# Side-chain changes at a nanobody interface with a DUF6968 protein

An arginine on a β-strand marked the site on the target, a DUF6968 domain-containing protein. It offered both a positive charge and backbone hydrogen bonds, near a nonpolar patch and an acidic loop.

Target sequence: MGESLQLGSIIATRKLTFTHADASVEAVTLMIGVPVSDGADDWICPYLVKAESFQKFFRMTGVDSMQALIHTVSVLQDELSALARKHVGTFQYLDGEDLMLANPLRRSD

Starting nanobody sequence: QVQLVESGGGLVQAEGSLRLSCLVSGDDFSYSAMGWYRQAPGKQREFVARIYFRGTTKYADSVRGRFTISKDNSKKTLYLQMGSLQPEDTAVYYCRLIGGGDYWGQGTQVTVSS

All structures and binding outcomes here were predicted, not measured. Residues were numbered sequentially along each chain, without an antibody numbering scheme.

Initially, the binder's CDR3 loop met that arginine, target R59. CDR1 covered target F58 and M60, while CDR2 stretched from target D42 to H71. Each round made two changes to the template, the best design so far, and they were kept only if predicted binding improved.

## CDR1 and CDR2 at the nonpolar patch

In round 1, F53I+T56N lowered affinity in silico. In CDR2, F53 had rested against target M60, H71 and V75, while T56 grazed target V63 and Q67. The variant could not be placed reliably, perhaps because isoleucine covered the patch less fully than a ring.

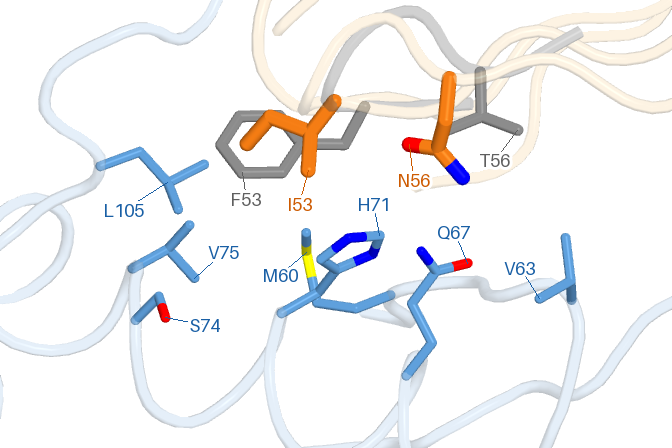
F53I+T56N near target M60, Q67, H71 and V75, with old side chains gray, new ones orange and target residues blue. The close-ups each come from a single predicted structure, whose polar contacts are dashed; a bond that most other predictions lack is treated as absent in the text.

Judged against the template, D28N+Y31I improved predicted binding in round 2 and was kept. In CDR1, N28 replaced a salt bridge to target K56 with a hydrogen bond and removed a negative charge near target E79, plausibly easing repulsion. Binder I31 retained the tyrosine's contacts with target F58, M60 and E79, but not V75.

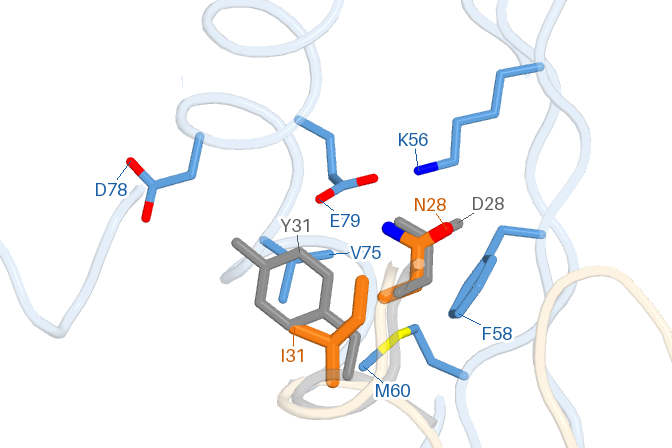
D28N+Y31I near target K56, F58, M60 and E79.

## CDR2 and CDR3 along the strand

With Y52R+R54S, in round 3, the nanobody was expected to bind far worse. Binder Y52 had hydrogen-bonded to target D42 and covered T61, G62 and V63, while binder R54 had hydrogen-bonded to target S74. No dependable pose emerged to show whether the new arginine could reach the acid.

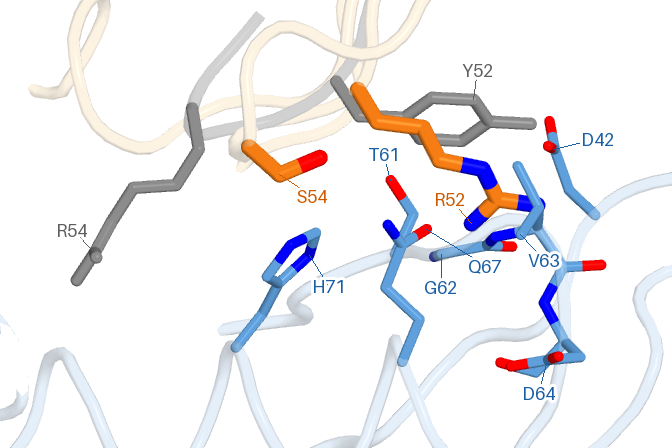
Y52R+R54S overlaid on the earlier pose, near target D42, T61 and V63.

Round 4 classed I98D+G99V as strongly affinity-reducing in the model. In CDR3, I98 had contacted target T61, and G99 had paired backbone to backbone with target R59. The variant's placement was uncertain, but burying a carboxylate or crowding that pairing could have been costly.

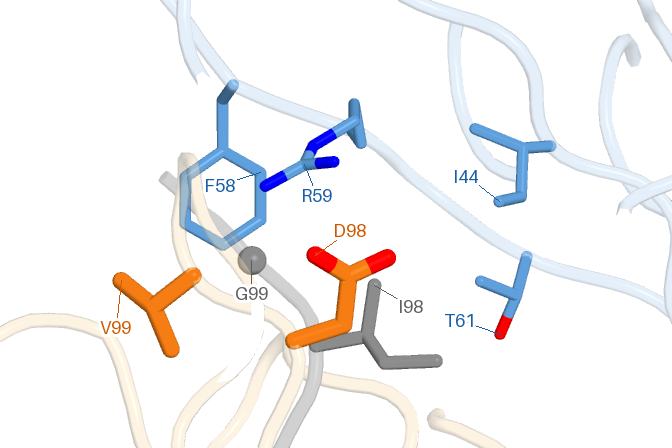
I98D+G99V overlaid on the earlier pose, near target I44, R59 and T61.

The model suggested that T56M+G100D left affinity higher in round 5, and both entered the template. Glancing contacts became fuller packing: binder M56 lay against target V63 and Q67, and binder D100 against target F57 and F58. Either larger side chain may have filled unused space.

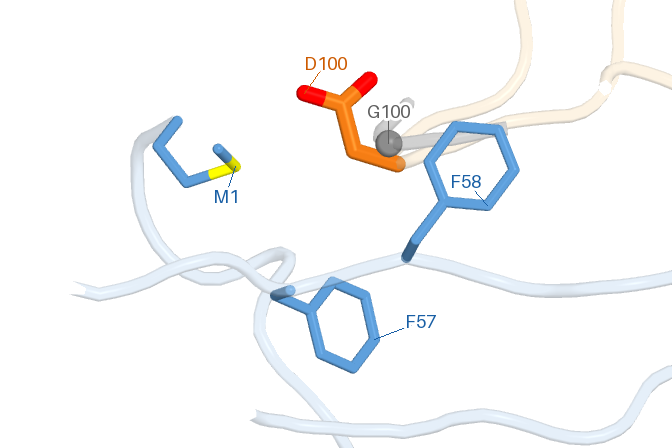
G100D near target M1, F57 and F58.

## The acidic loop and the nonpolar patch

In round 6, N28T+K58A sharply lowered affinity in silico. Binder T28 still touched target F58 but lacked the hydrogen bond to K56. Binder A58 lost the lysine's bond to the backbone of target D41. Both replacements were probably too short to maintain these polar links.

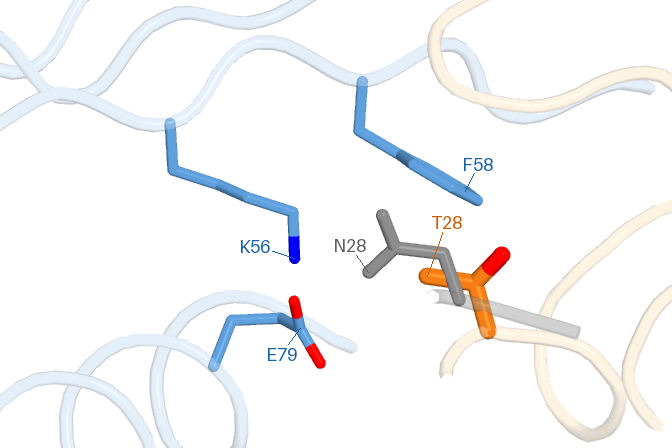
N28T near target K56, F58 and E79.

Relative to the template, F53T+K58R greatly diminished predicted binding in round 7. The complex could not be modelled with confidence. Arginine preserved the charge near target D41, so suspicion fell on losing the ring against target M60, H71 and V75.

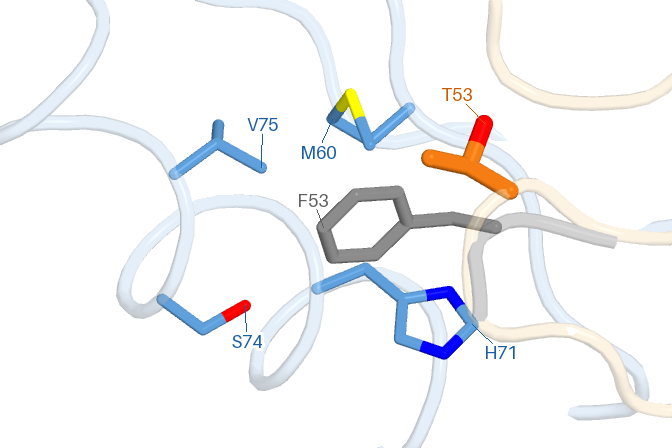
F53T overlaid on the earlier pose, near target M60, H71 and V75.

Given F53S+K58S in round 8, the nanobody was expected to bind far worse. Its position was again unresolved. Small, polar serines presumably replaced neither the ring's nonpolar surface nor the lysine's reach toward target D41.

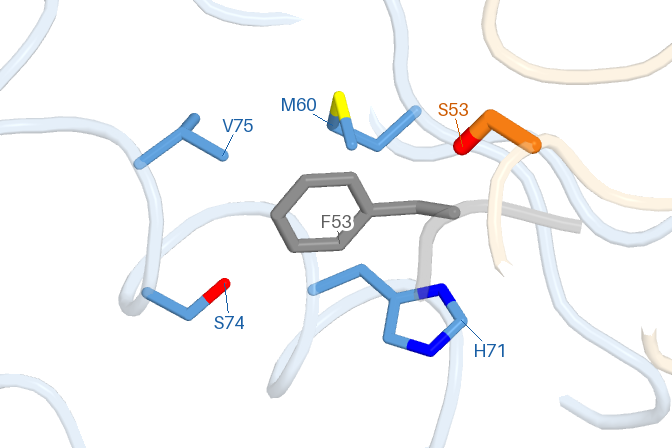
F53S near target M60, H71 and V75.

## Packing across the strand and helix

Round 9 classed I31V+D100E as affinity-reducing in the model. Binder V31 kept target F58 and M60 and added V75, whereas binder E100 only skimmed target F57 and F58, where aspartate had packed. The longer acid may have fitted less well.

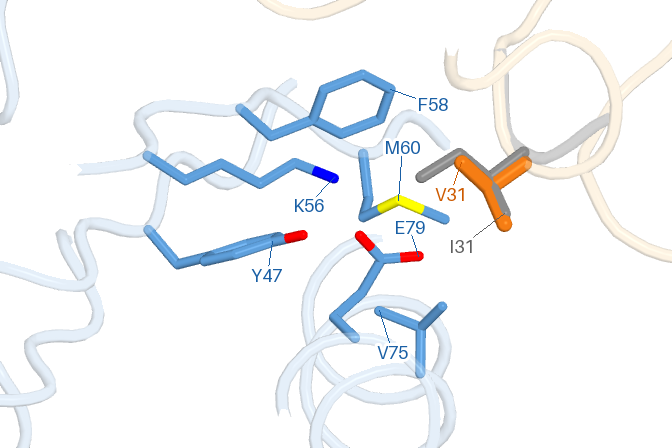
I31V near target F58, M60 and V75.

The model suggested that Y52L+I98V left affinity far higher in round 10, and the pair joined the template. Binder L52 stayed against target T61 and G62 but gave up V63 and the hydrogen bond to D42. Binder V98, like the isoleucine just before it, made only light contact. Elsewhere, binder N28 gained a hydrogen bond to target E79, and binder D102 a salt bridge to target R59. Smaller side chains may have let the loops settle more favorably.

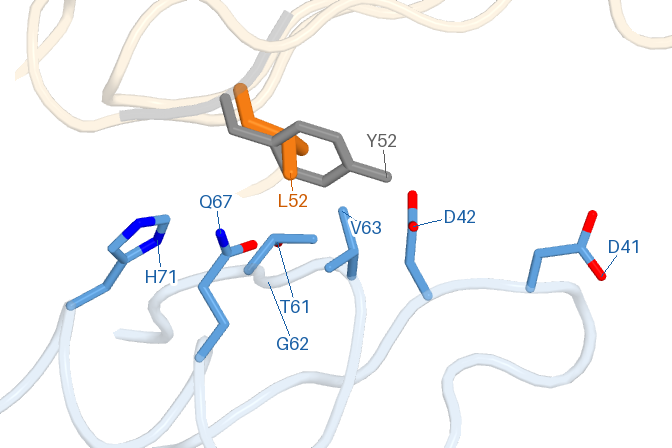
Y52L near target D42, T61, G62 and V63.

In round 11, F53G+R54H sharply lowered affinity in silico. Binder G53 made no lasting contact where the ring had covered target M60, H71 and V75. Binder H54 exchanged target L105 for packing and a hydrogen bond with H71, apparently too little to offset the uncovered patch.

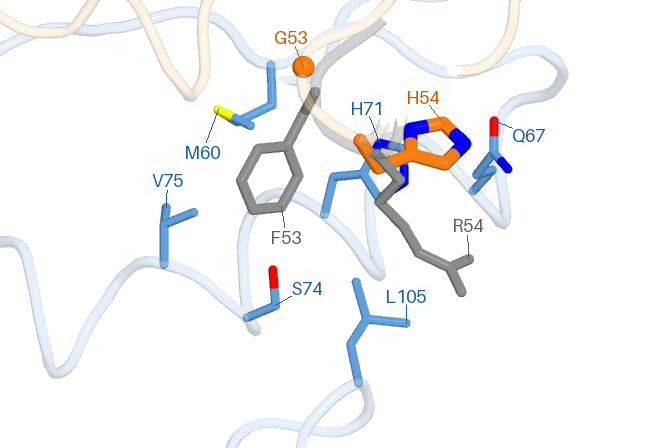
F53G+R54H near target M60, H71, V75 and L105.

Judged against the template, I31V+R54L left predicted binding about the same in round 12 and was not adopted. Binder V31 lost target E79 but held F58 and M60. Binder L54 touched target L105 as arginine had, suggesting that this contact needed no charge.

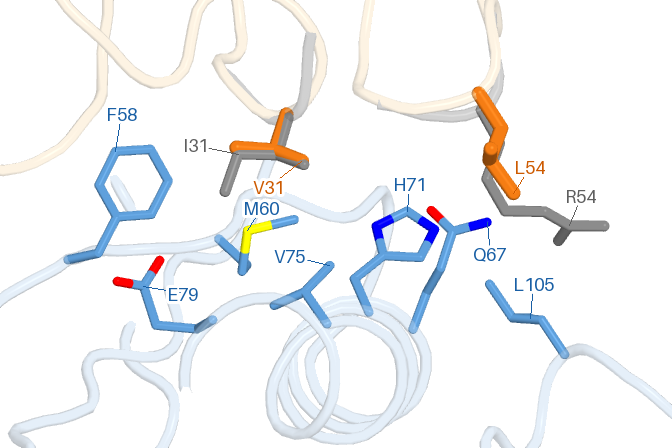
I31V+R54L near target F58, M60, E79 and L105.

With I31L+F53V, in round 13, the nanobody was expected to bind worse. Binder L31 lost target E79, and binder V53 kept target M60 and H71 but fell short of V75. The bond from binder N28 to target E79 also disappeared. Shape and reach seemed to matter as well as nonpolar character.

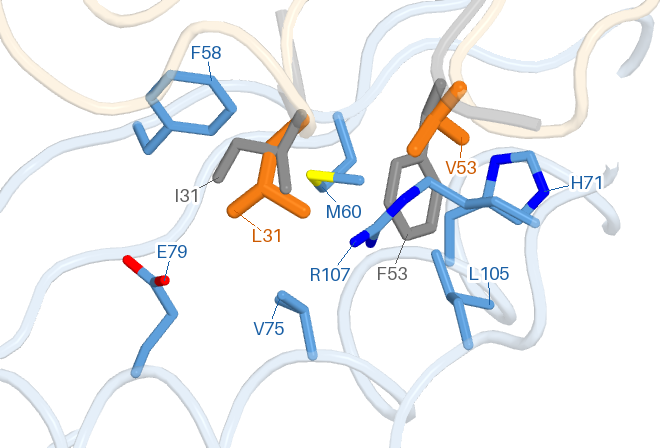
I31L+F53V near target F58, M60, H71 and V75.

Round 14 classed L52Y+R54L as affinity-reducing in the model. The restored tyrosine regained its hydrogen bond to target D42, and binder residue 54 shifted from target L105 to H71. However, binder N28 and D102 lost their respective links to target E79 and R59. Since R54L had been tolerated in round 12, the tyrosine's bulk was the likelier cause.

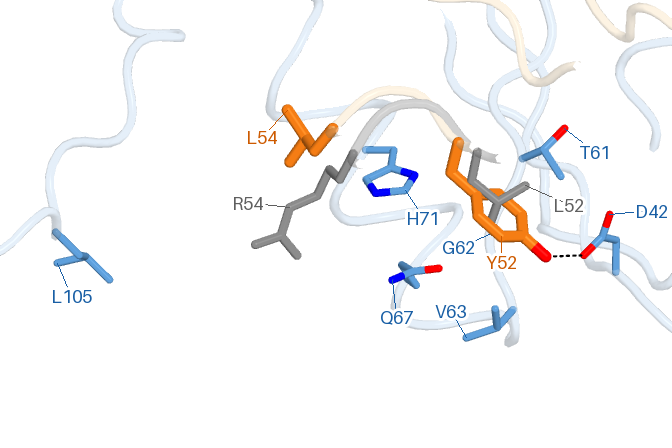
L52Y+R54L near target D42, T61, H71 and L105.

## CDR3 and the target arginine

The model suggested that R54E+D102H left affinity lower in round 15. Binder H102 touched target E3 instead of forming a salt bridge with R59, and binder E54 only brushed target L105. Losing the charge pair was a plausible cause, though it was not tested alone.

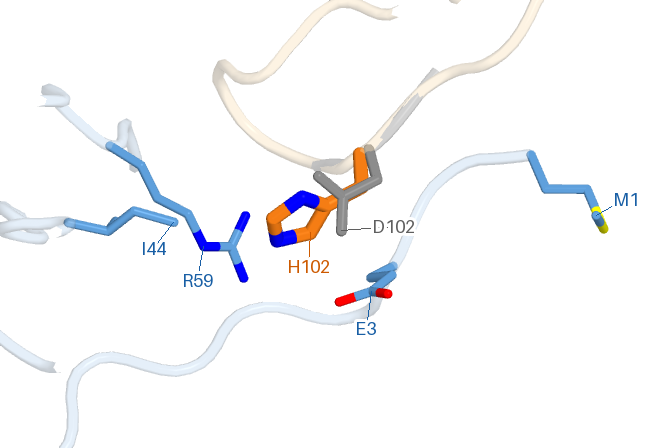
D102H near target E3 and R59.

In round 16, R50N+G99S sharply lowered affinity in silico. Binder R50 had formed a salt bridge with target D42, which neutral asparagine could not reproduce, and serine added bulk where binder G99 met target R59. Without a trustworthy pose, either explanation remained open.

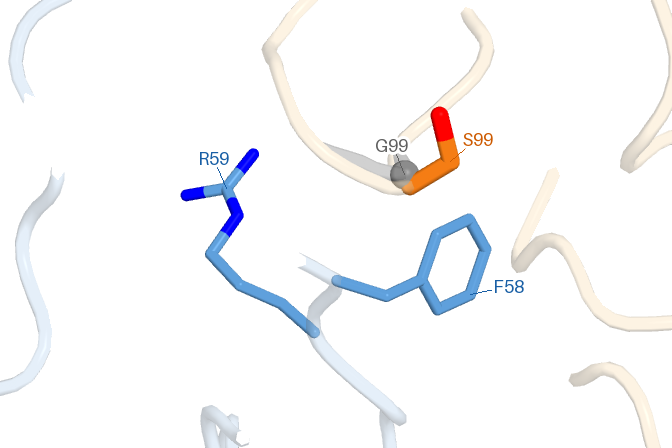
G99S overlaid on the earlier pose, near target F58 and R59.

Relative to the template, R54Y+G99A diminished predicted binding in round 17. Binder Y54 left target L105 for Q67 and H71, hydrogen-bonding to Q67. Binder A99 gained contact with target F58 but lost the backbone pairing with R59, suggesting that even a methyl group interfered.

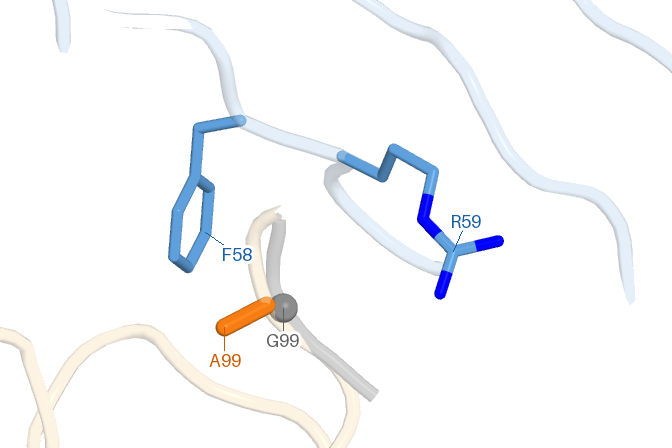
G99A near target F58 and R59.

Given N28F+G101R in round 18, the nanobody was expected to bind worse. Binder F28 lay against target K56 and F58, but its ring could not supply the amide's hydrogen bonds to K56 and E79. Binder R101 kept a backbone hydrogen bond to target R59, yet nearby G99 lost its backbone pairing, possibly through a shift in CDR3.

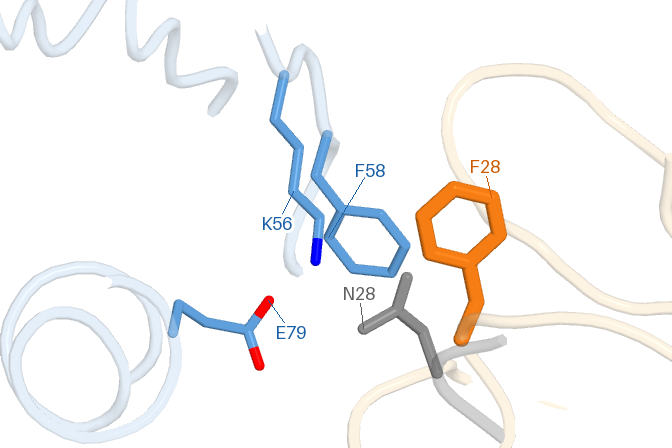
N28F near target K56, F58 and E79.

The model suggested that R54K+G99I left affinity far lower in round 19. Binder K54 lost target L105 and made only faint contacts. Binder I99 lost the backbone pairing with target R59 and leaned on F58, which binder D100 no longer covered. The branched side chain probably held CDR3 away from the strand.

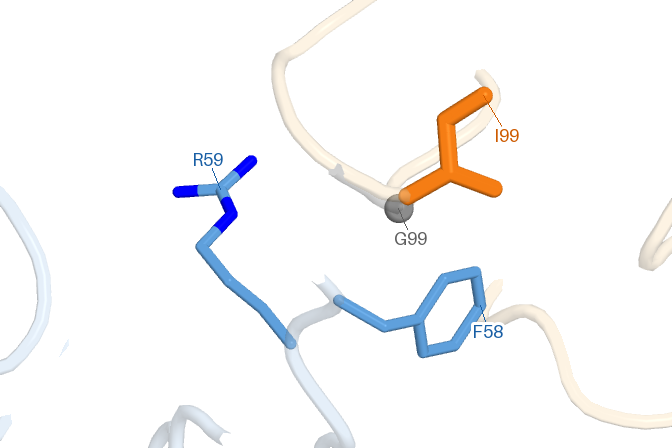
G99I near target F58 and R59.

## The interface as a whole

The best design came from round 10 and carried D28N+Y31I+Y52L+T56M+I98V+G100D. Its predicted binding was far better than the starting design's, and its interface was modelled confidently.

Final sequence: QVQLVESGGGLVQAEGSLRLSCLVSGDNFSISAMGWYRQAPGKQREFVARILFRGMTKYADSVRGRFTISKDNSKKTLYLQMGSLQPEDTAVYYCRLVGDGDYWGQGTQVTVSS

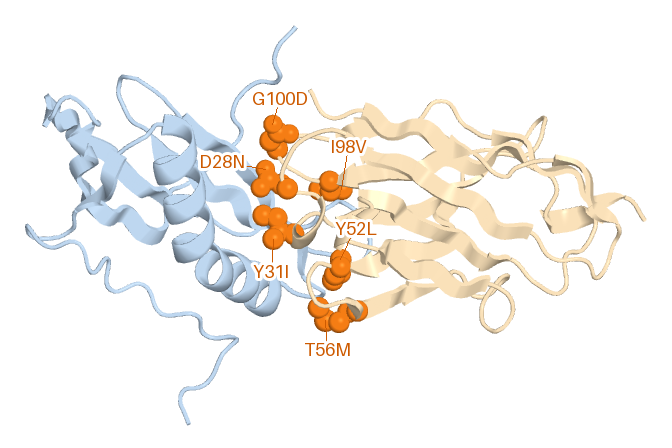
The final complex, with the target pale blue, the binder pale orange and side chains differing from the start as orange spheres.

Because changes came in pairs, preferences at single positions remained inferences. On the target's nonpolar patch, the predictions favored phenylalanine at binder position 53 and a compact branched residue, isoleucine or possibly valine, at 31. Along the strand, they favored binder G99 for backbone pairing with target R59, binder D102 to meet its charge, and binder D100 against target F57 and F58.

Around this core, they favored a neutral amide at binder 28, between target K56 and E79, and positive side chains at binder 50 and 58, facing target D42 and D41. Leucine at binder 52, methionine at 56 and valine at 98 completed the preferred set, while position 54 appeared to accept leucine as well as arginine. The predictions disfavored variants that shrank binder F53, added any side chain at 99, placed tyrosine or arginine at 52, or removed the surrounding polar links.